The target is the Nmd3 N-terminal domain-containing protein from Desulfurella.

Target sequence: MKTNLYAQRNERLYLKNKKYKEPTVCKICGLVFIDGIWKKTEKPKGEYFEDVCPACRRIKDNYYGGILNLKSDILKSKKDEIVNLMKNKEKESENINPLRRIGKIEVVNDSEMNVYTTFEHLAVAIGKAILRAFKGDLEIKYKEDDKVARVYWIK

Starting binder sequence: SEAAEEALLRRALRRIARSRQEADEGSLVTVMSADDDGLEFEFPEEVGPRSGELSDEEIEELFRRIRERYEEQRRARQ

Every structure and outcome here is computed, not measured in an assay.

## Mutant 1

Compared with the parent (the best design so far, here the starting one), is a binder with Arg15→His and Asp35→Ser predicted to bind better?

No, predicted binding declines sharply, and no reliable pose emerges. Arg15, on the binder's first helix, forms a salt bridge with target Glu139, which a shorter, mostly neutral histidine probably cannot replace. Binder Asp35 only grazes target Lys135, making it the less likely culprit.

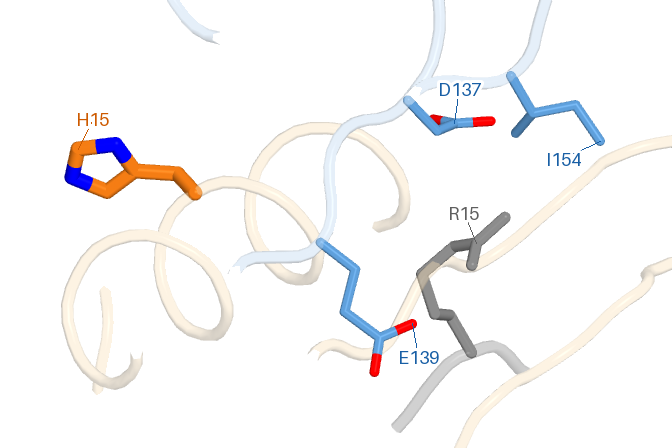
Arg15→His on the parent's pose near target Asp137 and Glu139, with the old side chain gray, the new one orange and target residues blue. These views use one predicted model apiece and draw its polar contacts as dashes; the text counts only contacts that most of the models share.

## Mutant 2

Is the Ser19→Lys, Val29→Asp mutant expected to bind better or worse than the parent?

Much worse; it has no dependable modelled pose. The binder's helical Ser19 hydrogen-bonds to target Glu139, while Val29, on its first strand, rests against target Glu139 and Lys141. Aspartate may be repelled by Glu139 and favors strands less than valine does, though Lys19 could also contribute.

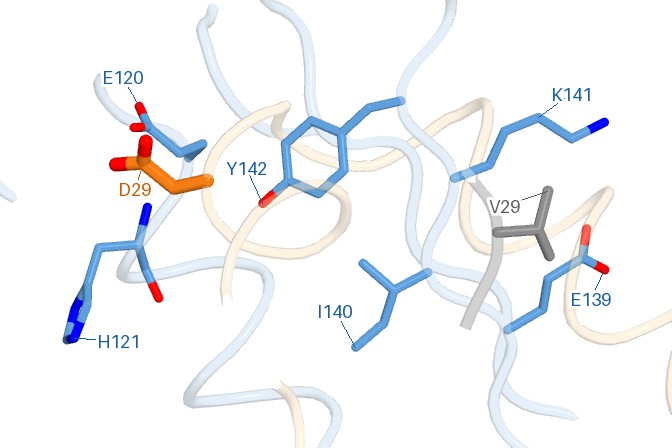
Val29→Asp on the parent's pose, near target Glu139 and Lys141.

## Mutant 3

Do Ser19→Gln and Asp36→Glu strengthen predicted binding?

Yes, they strengthen it, and this mutant becomes the parent. Where serine bonded only to target Glu139, the longer Gln19 packs against it and hydrogen-bonds to both Glu139 and Lys141. An amide can donate and accept hydrogen bonds, which suits this oppositely charged pair. Binder Glu36 keeps the loop's salt bridge to target Lys155, and Arg15 switches from target Glu139 to Asp137 and the Leu138 backbone. Neither substitution is tested alone, so they share the credit.

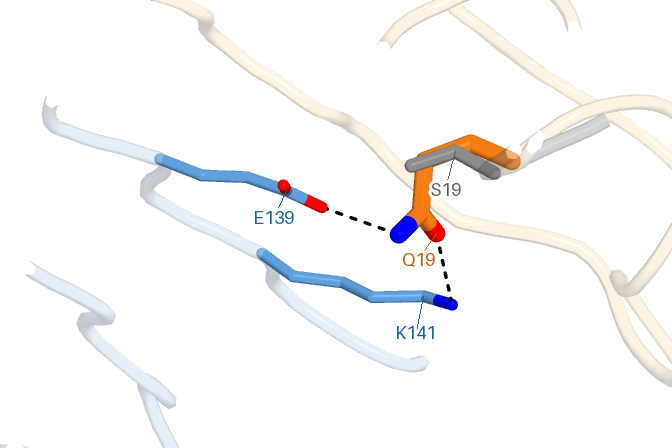
Ser19→Gln beside target Glu139 and Lys141.

## Mutant 4

With Ser33→Val and Phe41→Leu, does predicted binding improve on the parent's?

Yes, it improves, and both substitutions are carried forward. Binder position 33 trades a hydrogen bond to target Asp137 for packing against it, and valine may also steady the first strand. Position 41, on the second strand, has no lasting target contact before or after.

Elsewhere, binder Arg11 gains a hydrogen bond to the target's Gly136 backbone, Arg15 regains its Glu139 salt bridge, and Asp24 pairs with Lys143. Some contacts go, including the backbone bond from binder Gly26 to target Glu144, so the gain has no single clear source.

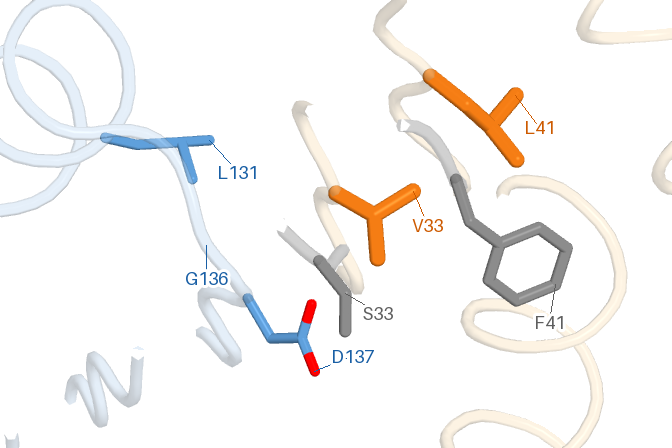
Ser33→Val and Phe41→Leu, with target Leu131, Gly136 and Asp137.

## Mutant 5

Would Ser27→Ala with Ala34→Asn be predicted to bind better or worse than the parent?

Far worse, with no convincing pose. Binder Ser27 merely brushes target Tyr142 and Lys143. Ala34, further along the strand, nestles against target Leu131 and Lys135 and makes a backbone hydrogen bond with Gly136. A larger, polar asparagine plausibly fits that spot poorly.

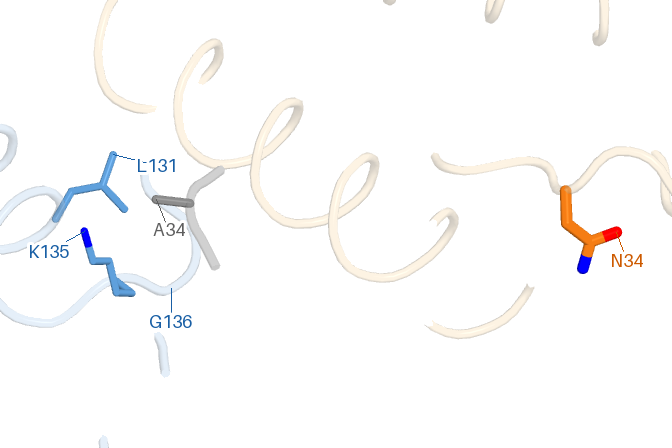
Ala34→Asn on the parent's pose, near target Leu131, Lys135 and Gly136.

## Mutant 6

Is binding expected to strengthen with Gln19→Asp and Ser27→Tyr?

No, it is predicted to weaken greatly, and the pose becomes uncertain. Aspartate replaces the binder's amide link to target Glu139 and Lys141 with a negative charge that Glu139 probably repels. Tyrosine also adds bulk where serine made only slight contact.

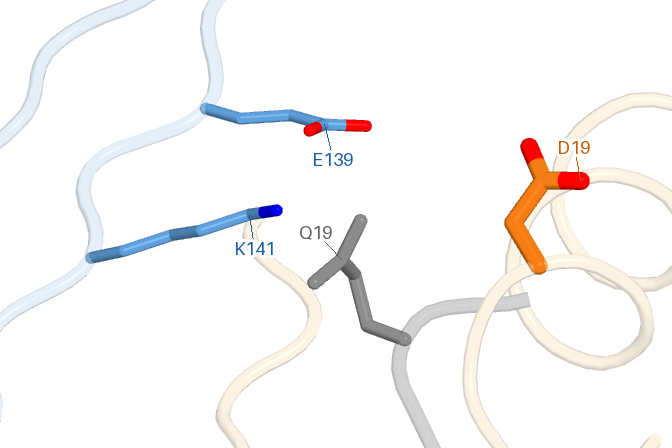
Gln19→Asp on the parent's pose, beside target Glu139 and Lys141.

## Mutant 7

Against the parent, does the Leu28→Ala, Glu36→Lys mutant show improved predicted binding?

No, it declines steeply, leaving no trustworthy pose. Binder Glu36 lies against target Lys135 and forms a salt bridge with Lys155, so a lysine there would likely be repelled. Binder Leu28 bonds to target Tyr142 through its backbone, which alanine could also do, although it may support the strand less well.

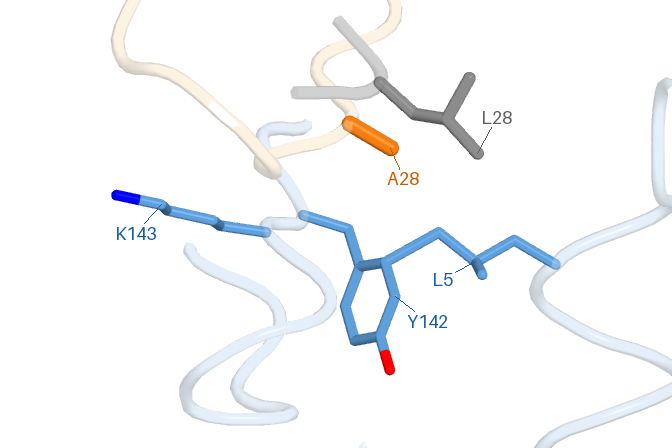
Leu28→Ala on the parent's pose, near target Leu5, Tyr142 and Lys143.

## Mutant 8

Do Arg15→Asp and Gln19→Leu make predicted binding better or worse?

Much worse; no pose can be assigned with confidence. Binder Arg15 forms salt bridges with target Asp137 and Glu139, so reversing its charge probably turns attraction into repulsion. Leucine also cannot make Gln19's hydrogen bonds to target Glu139 and Lys141.

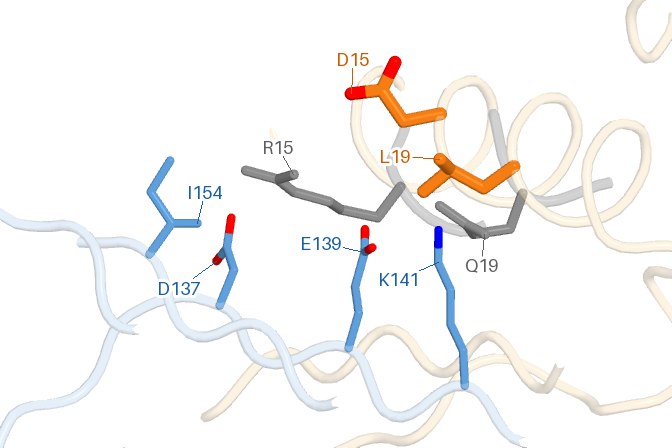
Arg15→Asp and Gln19→Leu on the parent's pose, facing target Asp137, Glu139 and Lys141.

## Mutant 9

Do Gln19→Ile and Met32→Ile strengthen modelled binding?

No, it stays about the same, and the parent is kept. Binder Ile19 gives up both hydrogen bonds but still packs on target Glu139. Ile32 loses methionine's contact with target Lys128, yet retains the packing on Leu131 and Leu138 and the backbone bond to Leu138. Gln19's hydrogen bonds thus seem dispensable here, which points to Asp15 as the main problem in mutant 8.

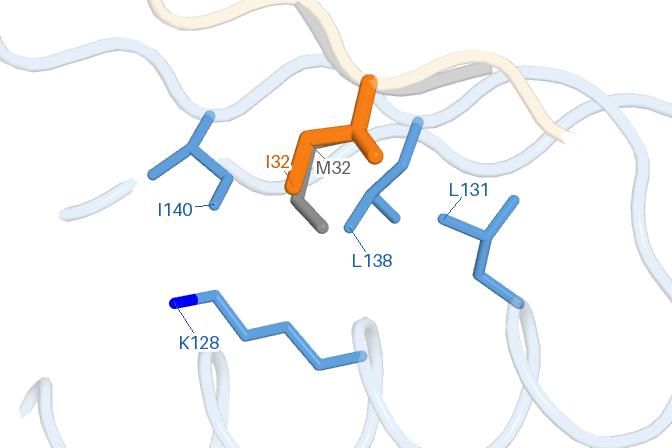
Met32→Ile among target Lys128, Leu131, Leu138 and Ile140.

## Mutant 10

Relative to the parent, do Arg11→Lys and Arg15→Gln improve predicted binding?

No, it falls a long way, and no reliable pose remains. Both arginines, a helical turn apart on the binder, form salt bridges with target Asp137; Arg11 also reaches the Gly136 backbone, and Arg15 reaches Glu139. Lysine keeps the charge without arginine's broad hydrogen-bonding head, and glutamine is neutral, so the hold on this acidic patch probably loosens.

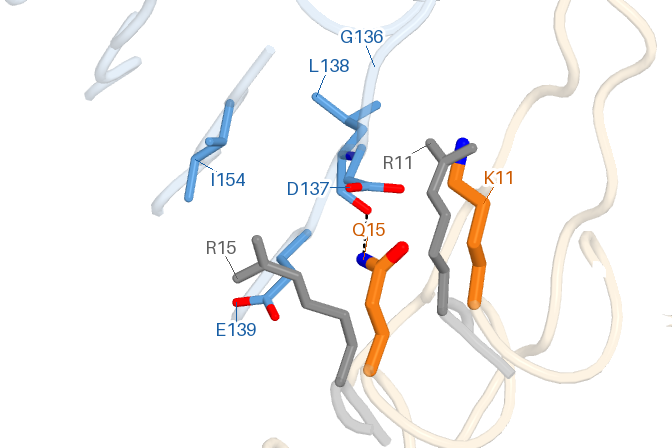
Arg11→Lys and Arg15→Gln near target Gly136, Asp137 and Glu139.

## Mutant 11

Should the Thr30→Lys, Met32→Tyr mutant be expected to bind better or worse than the parent?

Far worse; predicted binding drops and the pose shifts. Both binder positions keep their backbone bonds, to target Ile140 and Leu138 respectively. Tyr32 still packs on target Lys128 and Leu138 but exchanges Leu131 for Ile140, and binder Gln19 loses its bond to target Lys141. The ring may be too bulky, and Lys30 may be unwelcome near target Lys128.

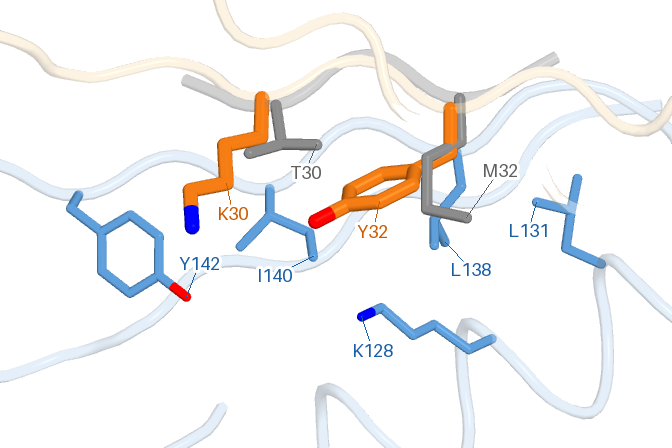
Thr30→Lys and Met32→Tyr near target Lys128, Leu131, Leu138 and Ile140.

## Mutant 12

Is the complex predicted to strengthen with Glu36→Asn and Glu42→Ser?

No, predicted binding gets weaker. Neutral Asn36 loses the salt bridge to target Lys155 and only skims that residue and Lys135. On the binder's second strand, position 42 loses a faint contact with target Lys128. Both substitutions remove an acid near target lysines, with the lost salt bridge the likelier cause.

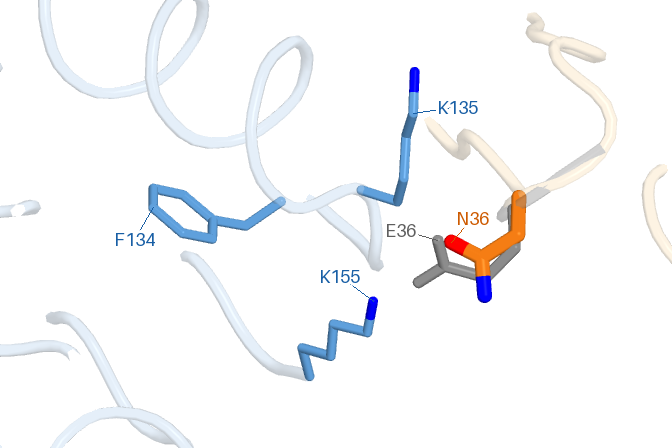
Glu36→Asn near target Phe134, Lys135 and Lys155.

## Mutant 13

Does a binder carrying Thr30→Arg and Val33→Ala improve on the parent's predicted binding?

No, it declines sharply. Binder Arg30 keeps the backbone bond to target Ile140 and adds packing there, but brings a positive charge close to target Lys128. Ala33 hardly reaches target Asp137, on which valine packed. Despite some new contacts, the salt bridges from binder Arg15 to target Asp137 and from Asp24 to Lys143 disappear. Repulsion and lost packing may both matter.

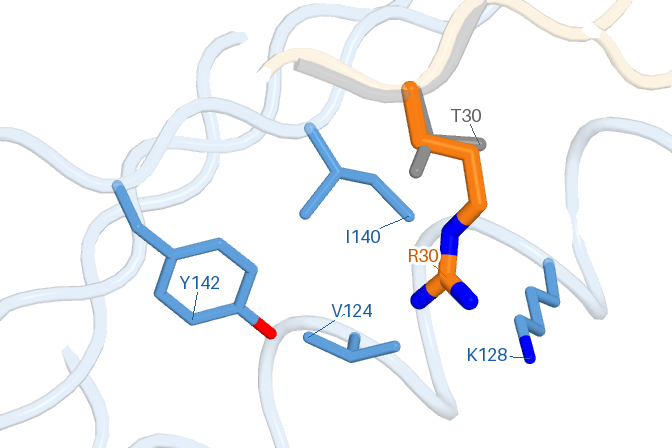
Thr30→Arg near target Lys128, Ile140 and Tyr142.

## Mutant 14

With Leu28→Tyr and Met32→Lys, is predicted binding better or worse?

Much worse, and the pose is unresolved. Lysine at binder position 32 would put a charge against target Leu131 and Leu138 and beside Lys128, probably a poor substitute for nonpolar methionine. Binder Leu28's contact with target Tyr142 is through the backbone, so it says little about tyrosine's effect.

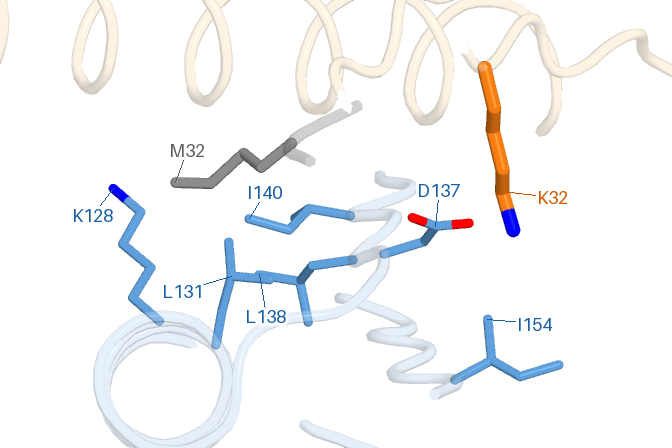
Met32→Lys on the parent's pose, among target Lys128, Leu131 and Leu138.

## Mutant 15

Do Ser27→Glu and Val29→Arg strengthen the binder's predicted hold on the target?

No, it weakens greatly. Binder Glu27 packs on target Lys143, which serine only grazed. Arg29 packs on target Lys141, as valine did, and gains a salt bridge to Glu139, but its charge sits close to Lys141. Meanwhile, binder Arg15 loses its bridge to Glu139 and Gln19 its bond to Lys141, suggesting that Arg29 competes with them.

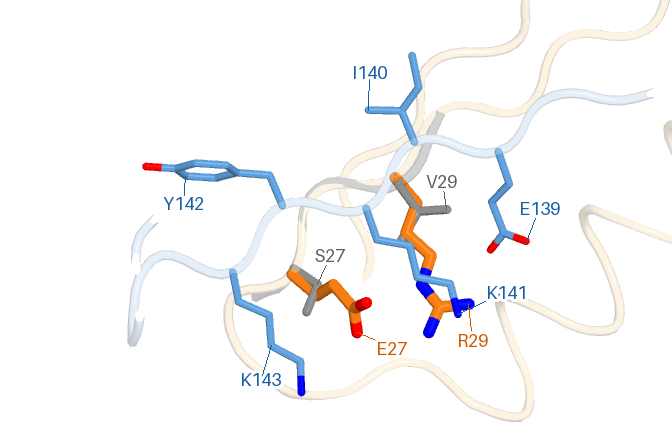
Ser27→Glu and Val29→Arg along target Glu139, Lys141 and Lys143.

## Mutant 16

Compared with the parent, do Arg18→Lys and Gly26→Arg give improved predicted binding?

Yes, it improves, and both substitutions are kept. In the binder's loop, Gly26 had no steady contact, whereas Arg26 packs on target Glu144 and forms both a salt bridge and a backbone hydrogen bond with it. Binder Glu25 takes over from Asp24 in pairing with target Lys143, though it lies near the like-charged Asp145. On the helix, Lys18 gives up Arg18's salt bridge to target Glu139. The new loop contacts plausibly explain the gain, but Arg26 is not tested alone.

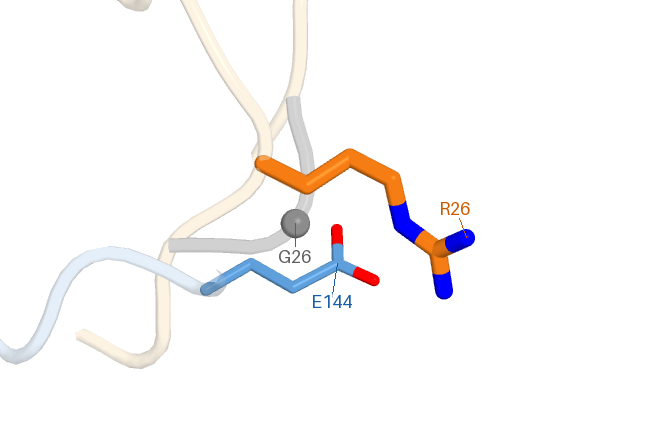
Gly26→Arg beside target Glu144, with the parent laid onto the new pose.

## What the target wants

The best design overall is mutant 16: SEAAEEALLRRALRRIAKQRQEADERSLVTVMVADEDGLELEFPEEVGPRSGELSDEEIEELFRRIRERYEEQRRARQ

It carries Arg18→Lys, Ser19→Gln, Gly26→Arg, Ser33→Val, Asp36→Glu and Phe41→Leu. It is predicted to bind far better than the starting design, with a confidently modelled interface.

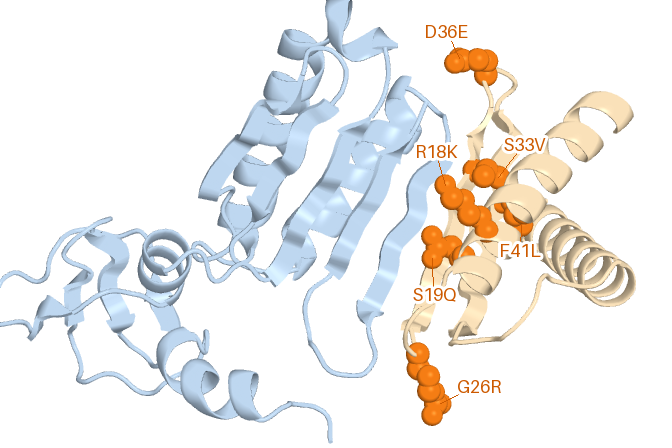
The final complex, with the target pale blue, the binder pale orange and side chains that differ from the start as orange spheres.

The predictions favor a binder strand paired with the target's, in which binder residues 26, 28, 30, 32 and 34 make backbone hydrogen bonds to target Glu144, Tyr142, Ile140, Leu138 and Gly136. Along it, they favor methionine or isoleucine at 32 against the target's leucines, a small alanine at 34, and valines at 29 and 33.

Around the strand, they favor complementary charges: arginines at binder positions 11 and 15 for target Asp137, arginine at 26 for Glu144, and an acid at 36 for Lys155. Position 19 suits glutamine, which links target Glu139 and Lys141, though isoleucine appears tolerated.

Because the substitutions come in pairs, the cautions are inferences. The predictions argue against replacing Arg15, an acid at 19, either charge at 29, a positive charge at 30, tyrosine or lysine at 32, asparagine at 34, and losing the acid at 36.